The target is the MORF/ORRM1/DAG-like MORF domain-containing protein from Eucalyptus grandis.

Target sequence: MHWLVVMEGPEGDPTRDEIIDTYIKTVAQVVKSEEKARSKIYTVDTEPYYFAFGVNVFPKLAFKLAGLPRVRWVVVDAYLPLRKGCGAWKL

Starting binder sequence: GGSLEEVLLQKLDDNGEFTEEYVIVALAVAEEGYEITIDELKELAQILLYAYAKHLGEDLDKFKDLEFIELSKNELIAIDSDGEEFYVEVLN

Co-folded model of the target and the binder:
């Protein structure tokens, strides 16, 4: 399942690679491996006002990510209109 | 544990009527019984518009400085730099 994880803005003025390393280390806290964390991340965003990444994990791990320090939001990465009672999460 | 909160974002026309453009229903992870605040809903509105614009390949800059009209504790209108309006609501 695809989730968008939105982080608190980074301290200082880190490079893009340093920001991505932070994302990898964040996921590694719940999957216990940086290599596995890299394989789960499918997109990264490092622009001002949007420090976020996409991760492909089961809901239980997404809920654990939501409890980590510096994680502001975890939302389902879905682009279809979803109405209560329809049950659809994805295109 | 946690729960999922549903957040609707839907573009409005010039008469303030709902359109079918930019109809997004997002599921945000929250602790059970947590109420998303209006300030958090403003943050989510910007996040959802950024994510959707990236998906469509559109310019993200129009969403960086949103203005808001608070309608209730659960509802707002977001206004982008082009003056387009989006209704945002926490669904229950």
């Amino acid at each position: 399942m695809h989730w968008l994880v939105v982080m608190e803005g980074p301290e200082g003025d880190p490079t893009r690679d340093e920001i991505i390393d932070t994302y990898i280390k964040t996921v590694a806290q719940v999957v216990k491996s940086e290599e596995k964390a890299r394989s789960k991340i499918y997109t990264v965003d490092t622009e001002p006002y949007y420090f976020a990444f996409g991760v492909n994990v089961f809901p239980k791990l997404a809920f654990k990510l939501a409890g980590l320090p510096r994680v502001r939001w975890v939302v389902v990465d879905a682009y279809l209109p979803l109405r209560k009672g329809c049950g659809a999460w994805k295109l | 544990g946690g729960s999922l909160e549903e957040v609707l974002l839907q573009k409005l026309d010039d008469n303030g009527e709902f359109t079918e453009e930019y109809v997004i229903v997002a599921l945000a992870v929250a602790e059970e019984g947590y109420e998303i605040t209006i300030d958090e809903l403003k943050e989510l509105a910007q996040i959802l518009l950024y994510a959707y614009a990236k998906h469509l390949g559109e310019d993200l800059d129009k969403f960086k400085d949103l203005e808001f009209i608070e309608l209730s504790k659960n509802e707002l209108i977001a206004i982008d730099s082009d003056g387009e309006e989006f209704y945002v609501e926490v669904l229950n």

All structures and outcomes here are computed, with each effect drawn from comparing predicted interfaces rather than from measurement.

## Trial 1

Problem: The binder's helix residue Ile47 rests against target Val6 and Trp73. Is Ile47 to Tyr predicted to give stronger binding than the start, weaker binding, or no change?

Solution: Essentially no change, so the starting design remains the incumbent, the best so far. Tyr47 keeps both contacts and also reaches target Tyr50. The site seems to accept a larger ring without rewarding it.

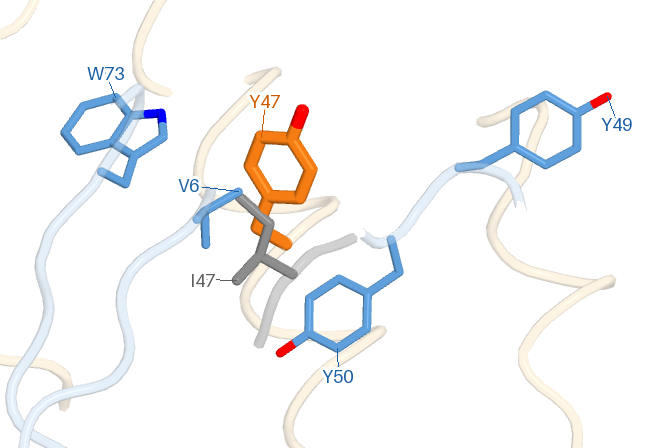
Ile47 to Tyr, with the old side chain gray, the new one orange, and target Val6, Tyr49, Tyr50 and Trp73 blue. In every panel, a dashed line is a polar contact in that particular model; the text counts only contacts that most of the models share.

## Trial 2

Problem: The binder takes Val25 to Trp, Val29 to Met and Ala51 to Trp. On the strand, Val25 touches target Leu82, while Val29 meets target Trp3, Phe63, Ala66 and Val74, pairing backbones with the last. On the helix, Ala51 grazes target Leu4, Tyr50 and Tyr79. Which way, if any, does predicted binding move?

Solution: Sharply downward, and the incumbent stays. The model cannot place this variant reliably. Three larger side chains may crowd the interface, but none can be blamed individually.

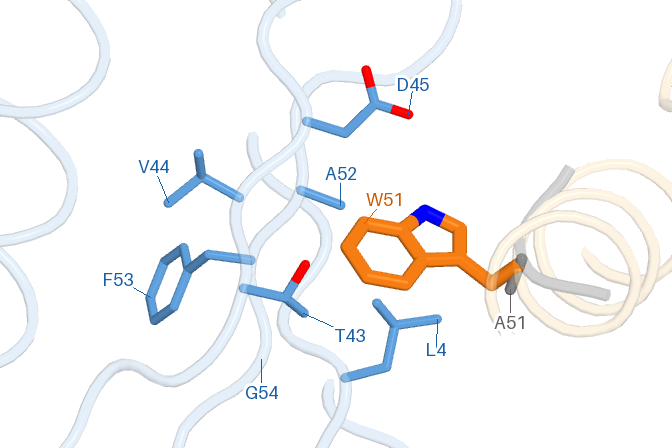
Ala51 to Trp, with target residues including Leu4, Thr43, Asp45 and Phe53.

## Trial 3

Problem: The binder's helix residue Tyr52 leans on target Tyr79. After Tyr52 to Arg, does predicted binding go down?

Solution: No, it goes up, making this the incumbent. Arg52 still meets Tyr79, but the binder shifts. The backbone hydrogen bond to target Val76 passes from binder Leu27 to Ala26, binder Val23 reaches target Tyr79, and binder Ala28 leaves target Trp73. The flexible arginine may permit a better alignment of the paired strands.

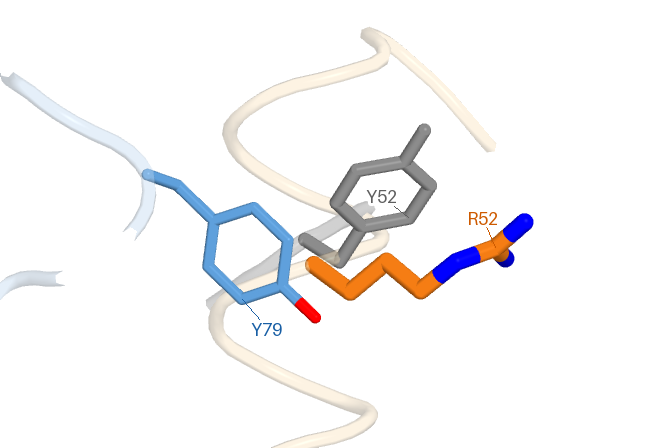
Tyr52 to Arg beside target Tyr79.

## Trial 4

Problem: The binder's strand residue Tyr22 has no lasting contact with the target. In predicted binding, is Tyr22 to Phe an improvement or a regression?

Solution: Neither; it performs on par, and the incumbent stays. Phe22 also lacks a steady partner, so the lost hydroxyl probably contributes little to the interface.

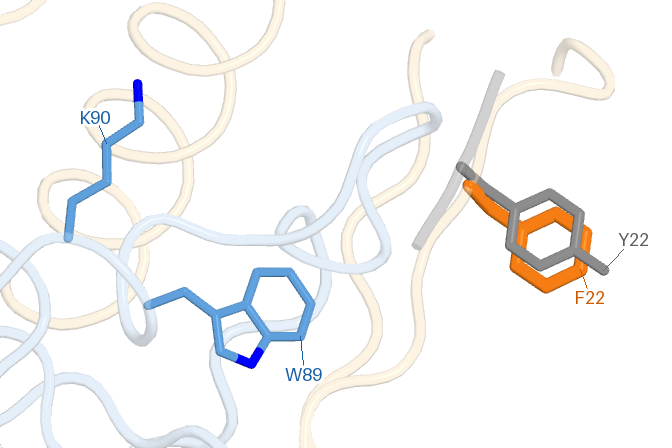
Tyr22 to Phe, with target Trp89 and Lys90.

## Trial 5

Problem: A variant combines Tyr22 to Phe, Tyr50 to Lys and His55 to Arg. Binder Tyr22 has no steady partner, binder Tyr50 touches the target's own Tyr50, and His55 lies against target Tyr79 and hydrogen-bonds to its backbone. Should this variant be prioritized?

Solution: No; predicted binding falls steeply, and the incumbent stays. No reliable binding arrangement emerges. Since Phe22 alone is neutral, suspicion falls on the helix replacements. Lysine may be a poor substitute for ring packing, though its effect is not isolated.

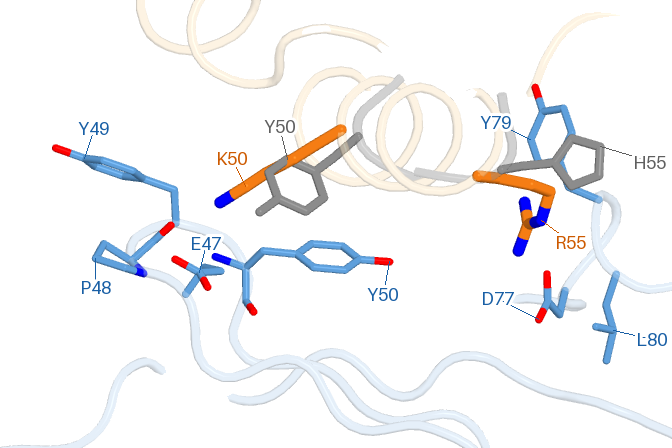
His55 to Arg and Tyr50 to Lys, laid onto the incumbent's pose, with target Tyr49, Tyr50, Tyr79 and Leu80.

## Trial 6

Problem: The binder takes Leu4 to Met, Ala26 to Trp and Glu43 to Phe. Leu4 touches target Trp3 and Phe63, and Ala26 pairs with target Val76. Glu43 forms a salt bridge with target Arg72 and a hydrogen bond with Trp73. Does the prediction sort this variant as stronger, weaker or unchanged?

Solution: Weaker, so it is dropped. Met4 and Trp26 keep the old contacts. Phe43 lies against target Val6, Arg72 and Trp73 without either polar bond, and binder Leu44 and Ile47 lose hold of Trp73. These losses plausibly explain the decline, although any of the replacements could contribute.

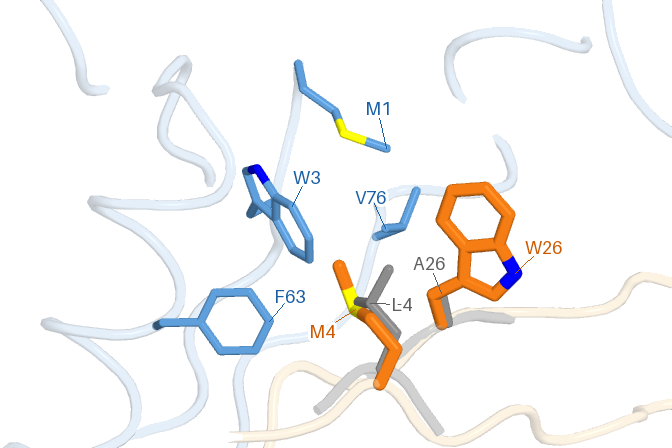
Ala26 to Trp and Leu4 to Met, with target Met1, Trp3, Phe63 and Val76.

## Trial 7

Problem: The binder's strand residue Leu27 sits against target Trp73 and Val75. In what direction, if any, does Leu27 to Val move computed binding?

Solution: Upward, and Val27 joins the incumbent. It keeps both partners, while binder Ala28 loses touch with target Ala62. The contacts do not explain the gain, but valine branches close to the backbone and favors strands, which may steady this segment.

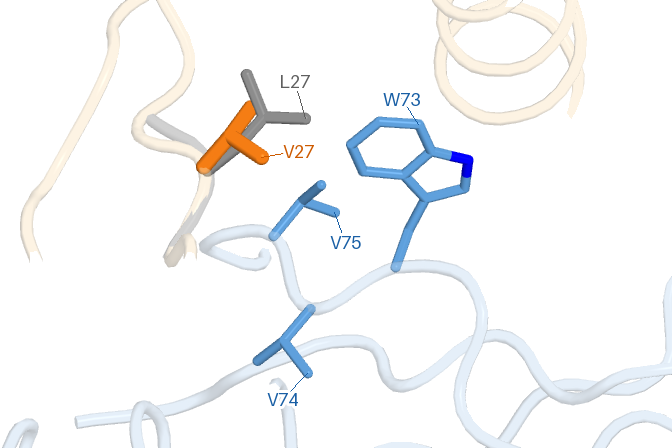
Leu27 to Val beside target Trp73, Val74 and Val75.

## Trial 8

Problem: The binder's helix residue Glu40 touches target Trp73. Does modelled binding fall after Glu40 to Tyr?

Solution: Yes, by a wide margin, and the incumbent stays. Tyr40 still touches Trp73, so the contacts offer no explanation. The ring's bulk or the loss of negative charge may be responsible.

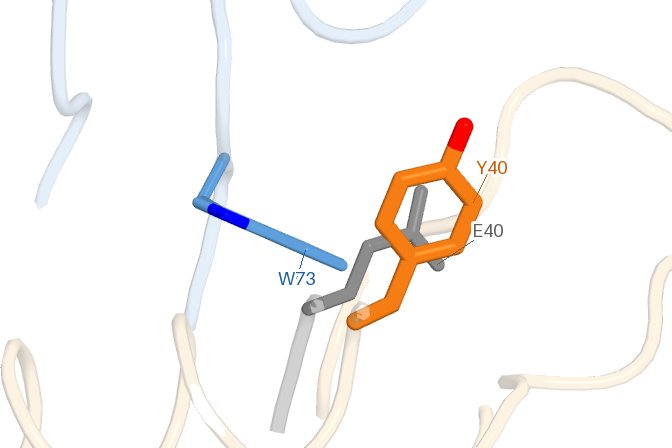
Glu40 to Tyr beside target Trp73.

## Trial 9

Problem: Binder Arg52 rests on target Tyr79. Is Arg52 to Tyr, which restores the starting residue, a predicted improvement or regression?

Solution: A large regression, so Arg52 stays. Tyr52 now finds no steady partner, and the binder shifts, handing the backbone bond with target Val76 from Ala26 to Val27. Binder Leu4 also loses target Trp3. This reversal supports the inference that arginine favors the better strand alignment.

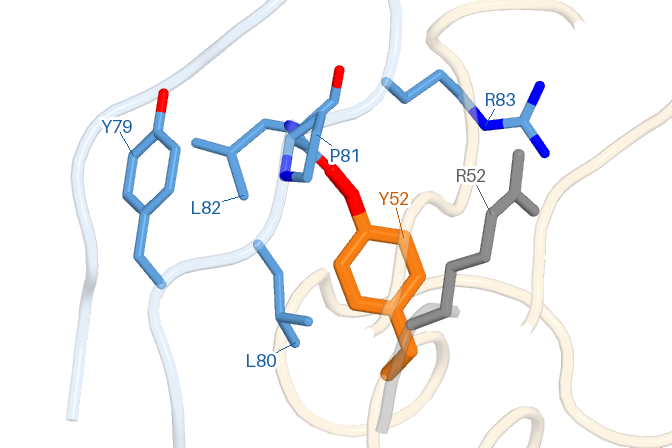
Arg52 to Tyr, with target Tyr79 through Arg83.

## Trial 10

Problem: The binder's strand residue Ala26 touches target Val76 and shares a backbone hydrogen bond with it. Does Ala26 to Pro deserve priority?

Solution: Yes; predicted binding rises, and Pro26 enters the incumbent. Both interactions persist, while binder Ala28 regains target Ala62 and binder Lys64 leaves target Tyr49. Proline often disrupts strands because it lacks an amide hydrogen, but its carbonyl can still accept a hydrogen bond. Its ring may hold this backbone in a suitable shape.

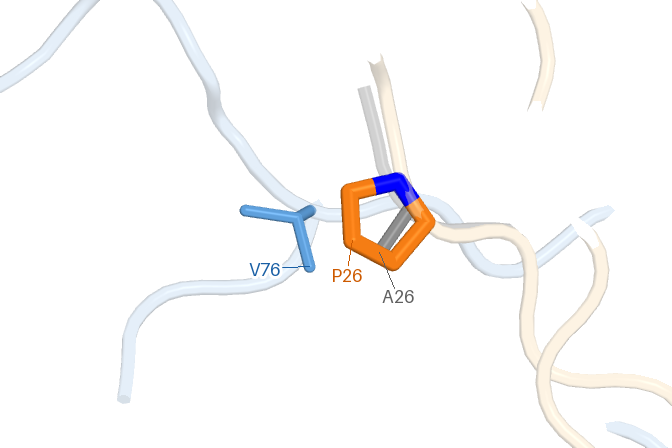
Ala26 to Pro beside target Val76.

## Trial 11

Problem: The binder's strand residue Val25 now touches target Ala78. Where does Val25 to Arg belong in predicted binding: stronger, weaker or unchanged?

Solution: Much weaker, and Val25 stays. Arg25 keeps the contact and adds a hydrogen bond to the backbone of target Val76, while binder Ala28 loses target Ala62. The new bond probably cannot repay the cost of fitting a long, charged side chain into a largely nonpolar spot.

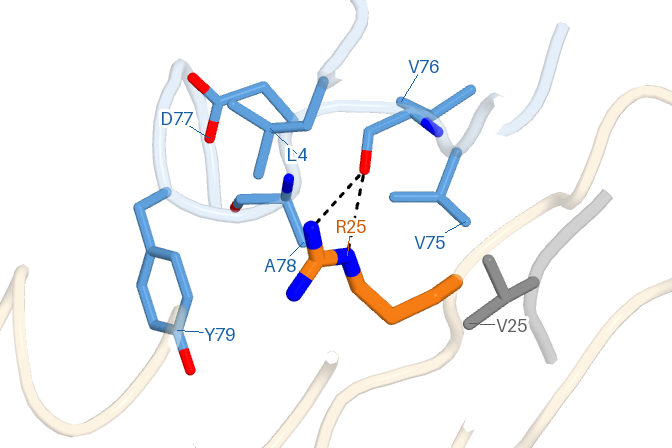
Val25 to Arg, with target Leu4 and Val75 through Tyr79.

## Trial 12

Problem: The binder takes Ala28 to Phe and Arg52 to Ile. Ala28 nestles among target Trp3, Ala62, Phe63 and Val74, pairing backbones with Val74, and Arg52 meets target Tyr79. Which way, if any, is binding expected to move?

Solution: Far downward, leaving the incumbent in place. Phe28 adds target Ala66 to the old contacts, and Ile52 meets target Trp89 and Leu91 instead of Tyr79. The binder shifts, bringing its Leu9 and Glu21 onto Trp89 and taking its Leu4 off target Trp3. Crowding at position 28, loss of the arginine, or both could be the cause.

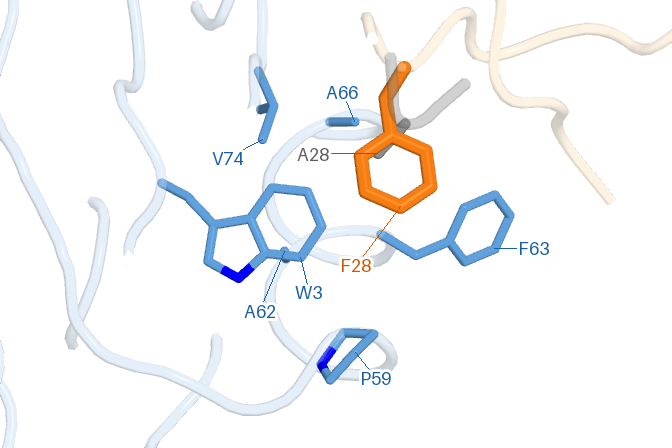
Ala28 to Phe among target Trp3, Ala62, Phe63, Ala66 and Val74.

## Trial 13

Problem: The binder's helix takes Tyr50 to Phe and His55 to Arg. Binder Tyr50 touches target Tyr49 and Tyr50, while His55 touches target Tyr79, Leu82 and Arg83. Does predicted binding drop?

Solution: No, it rises, and both replacements enter the incumbent. Phe50 keeps its aromatic partners, and Arg55 lies against target Tyr79 and Leu80, hydrogen-bonding to their backbones. As the pose shifts, binder Lys54 gains a salt bridge with target Glu47 and contact with target Tyr50, and binder Leu60 reaches target Tyr49. The helix may sit better, but neither replacement can be credited alone.

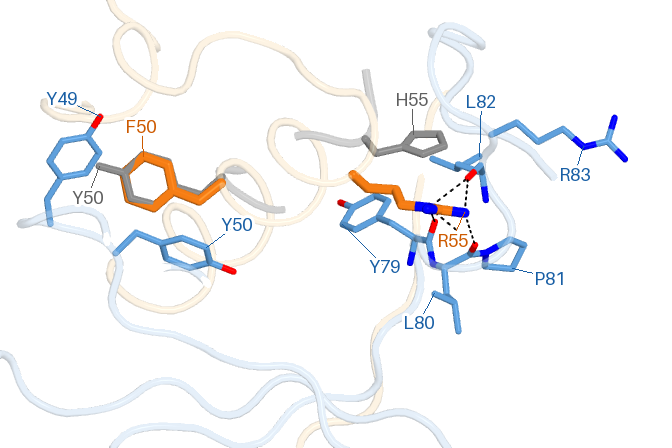
His55 to Arg and Tyr50 to Phe, with target Tyr49, Tyr50 and Tyr79 through Arg83.

## Trial 14

Problem: The binder takes Glu5 to Lys, Glu40 to Asp and Arg55 to His. Glu5 has no steady partner, Glu40 touches target Trp73, and Arg55 bonds to the backbones of target Tyr79 and Leu80. Is computed binding improved or set back?

Solution: Improved, and all three carry forward. Lys5 has no steady partner either, Asp40 keeps Trp73, and His55 touches Tyr79 without the hydrogen bonds. Binder Lys54 trades target Glu47 and Tyr50 for a hydrogen bond to Thr43. The contacts do not clearly explain the gain; the shorter acid or the altered surface charge might help.

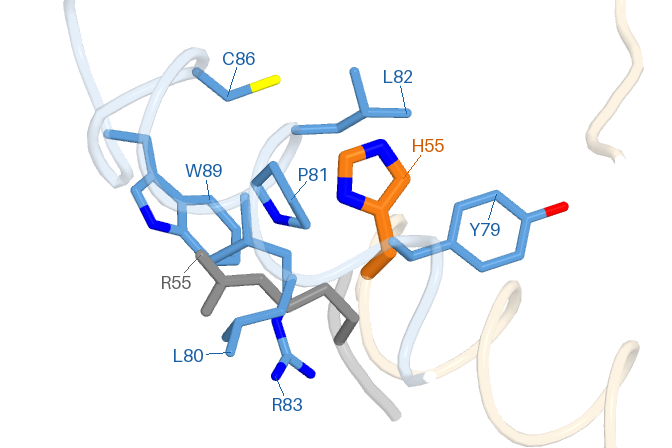
Arg55 to His, with target Tyr79 through Arg83, Cys86 and Trp89.

## Trial 15

Problem: Binder His55 touches target Tyr79, and the binder's loop residue Asp61 touches and hydrogen-bonds to target Tyr49. Should His55 to Arg with Asp61 to Glu be prioritized?

Solution: There is no particular reason to; predicted binding is about level, and the incumbent stays. Arg55 touches target Tyr79 and Leu82, while Glu61 keeps contact with Tyr49 but loses the hydrogen bonds. The effects may be small or may cancel.

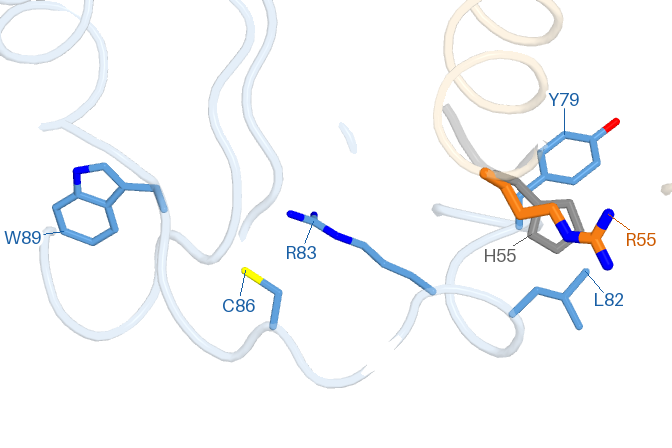
His55 to Arg, with target Tyr79, Leu82, Arg83, Cys86 and Trp89.

## Trial 16

Problem: The binder's strand residue Leu9 only brushes target Tyr79. Is Leu9 to Met modelled as a stronger binder, a weaker one, or no different?

Solution: About the same, so Leu9 stays. Met9 makes equally slight contact, which suggests that swapping similar nonpolar side chains matters little at this edge.

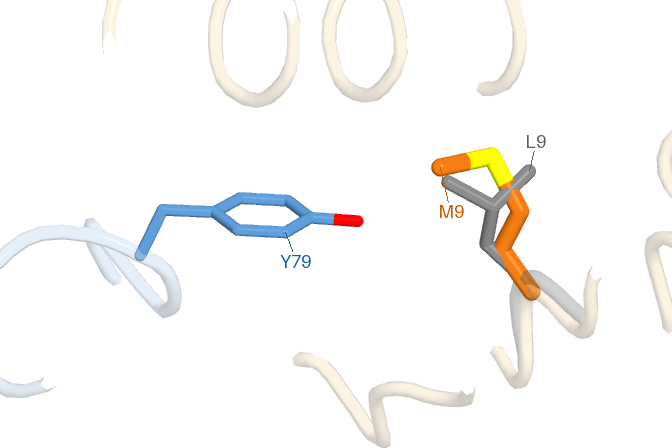
Leu9 to Met near target Tyr79.

## Trial 17

Problem: Binder His55 lies against target Tyr79. In what direction, if any, does His55 to Trp move predicted binding?

Solution: It stays roughly put, and the incumbent keeps His55. Trp55 holds Tyr79 and adds target Leu82. Histidine, arginine and tryptophan all reach Tyr79, which may be most of what this position needs.

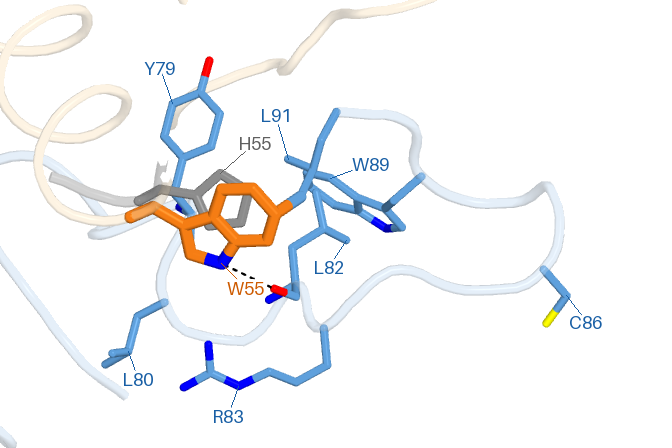
His55 to Trp, with target residues including Tyr79, Leu82 and Trp89.

## Trial 18

Problem: The binder's helix residue Lys54 hydrogen-bonds to target Thr43 and forms a salt bridge with Asp45. After Lys54 to Asn, is binding expected to go down?

Solution: No, it stays about level, and the incumbent keeps Lys54. Asn54 hydrogen-bonds to target Asp45. A neutral polar bond may suffice, since water competes for charged groups and can limit a salt bridge's value.

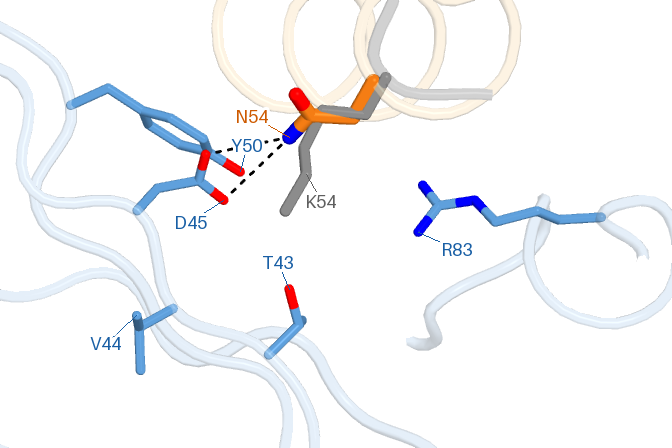
Lys54 to Asn, with target Thr43, Val44, Asp45, Tyr50 and Arg83.

## What the predictions favor

The best design is the incumbent from trial 14, which ranks far above the start and has a confidently predicted interface. It carries Glu5 to Lys, Ala26 to Pro, Leu27 to Val, Glu40 to Asp, Tyr50 to Phe and Tyr52 to Arg.

Final binder sequence: GGSLKEVLLQKLDDNGEFTEEYVIVPVAVAEEGYEITIDDLKELAQILLFARAKHLGEDLDKFKDLEFIELSKNELIAIDSDGEEFYVEVLN

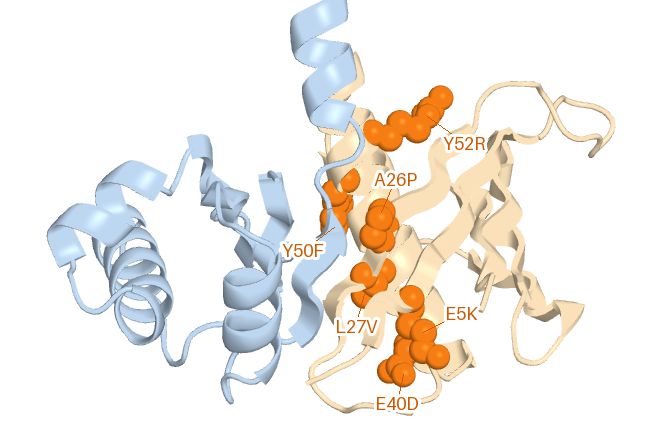
The final complex, with the target pale blue, the binder pale orange, and side chains that differ from the start as orange spheres.

The predictions favor a binder strand of compact, nonpolar residues. Pro26 and Ala28 pair backbones with target Val76 and Val74, while Val25 and Val27 cover the target's Trp73, Val75 and Val76. On the helix, Arg52 meets target Tyr79 and appears to support that alignment. Pro26, Val27 and Arg52 have the firmest evidence, as each helps when introduced alone.

Around target Trp73, the favored helix offers the acids Asp40 and Glu43, the latter bridging to target Arg72, along with nonpolar Leu44 and Ile47. Farther along, it sets an aromatic ring at position 50 against target Tyr49 and Tyr50. Binder position 54 accepts lysine or asparagine opposite target Asp45, and position 55 tolerates several side chains that reach target Tyr79.

The predictions argue most directly against arginine at binder position 25 and tyrosine at 40 or 52. With less certainty, because the replacements come in groups, they also disfavor added bulk at 25, 28, 29 and 51, losing the acid at 43, and losing the ring at 50. Preserving the strand pairing appears to matter more than adding contacts with larger side chains.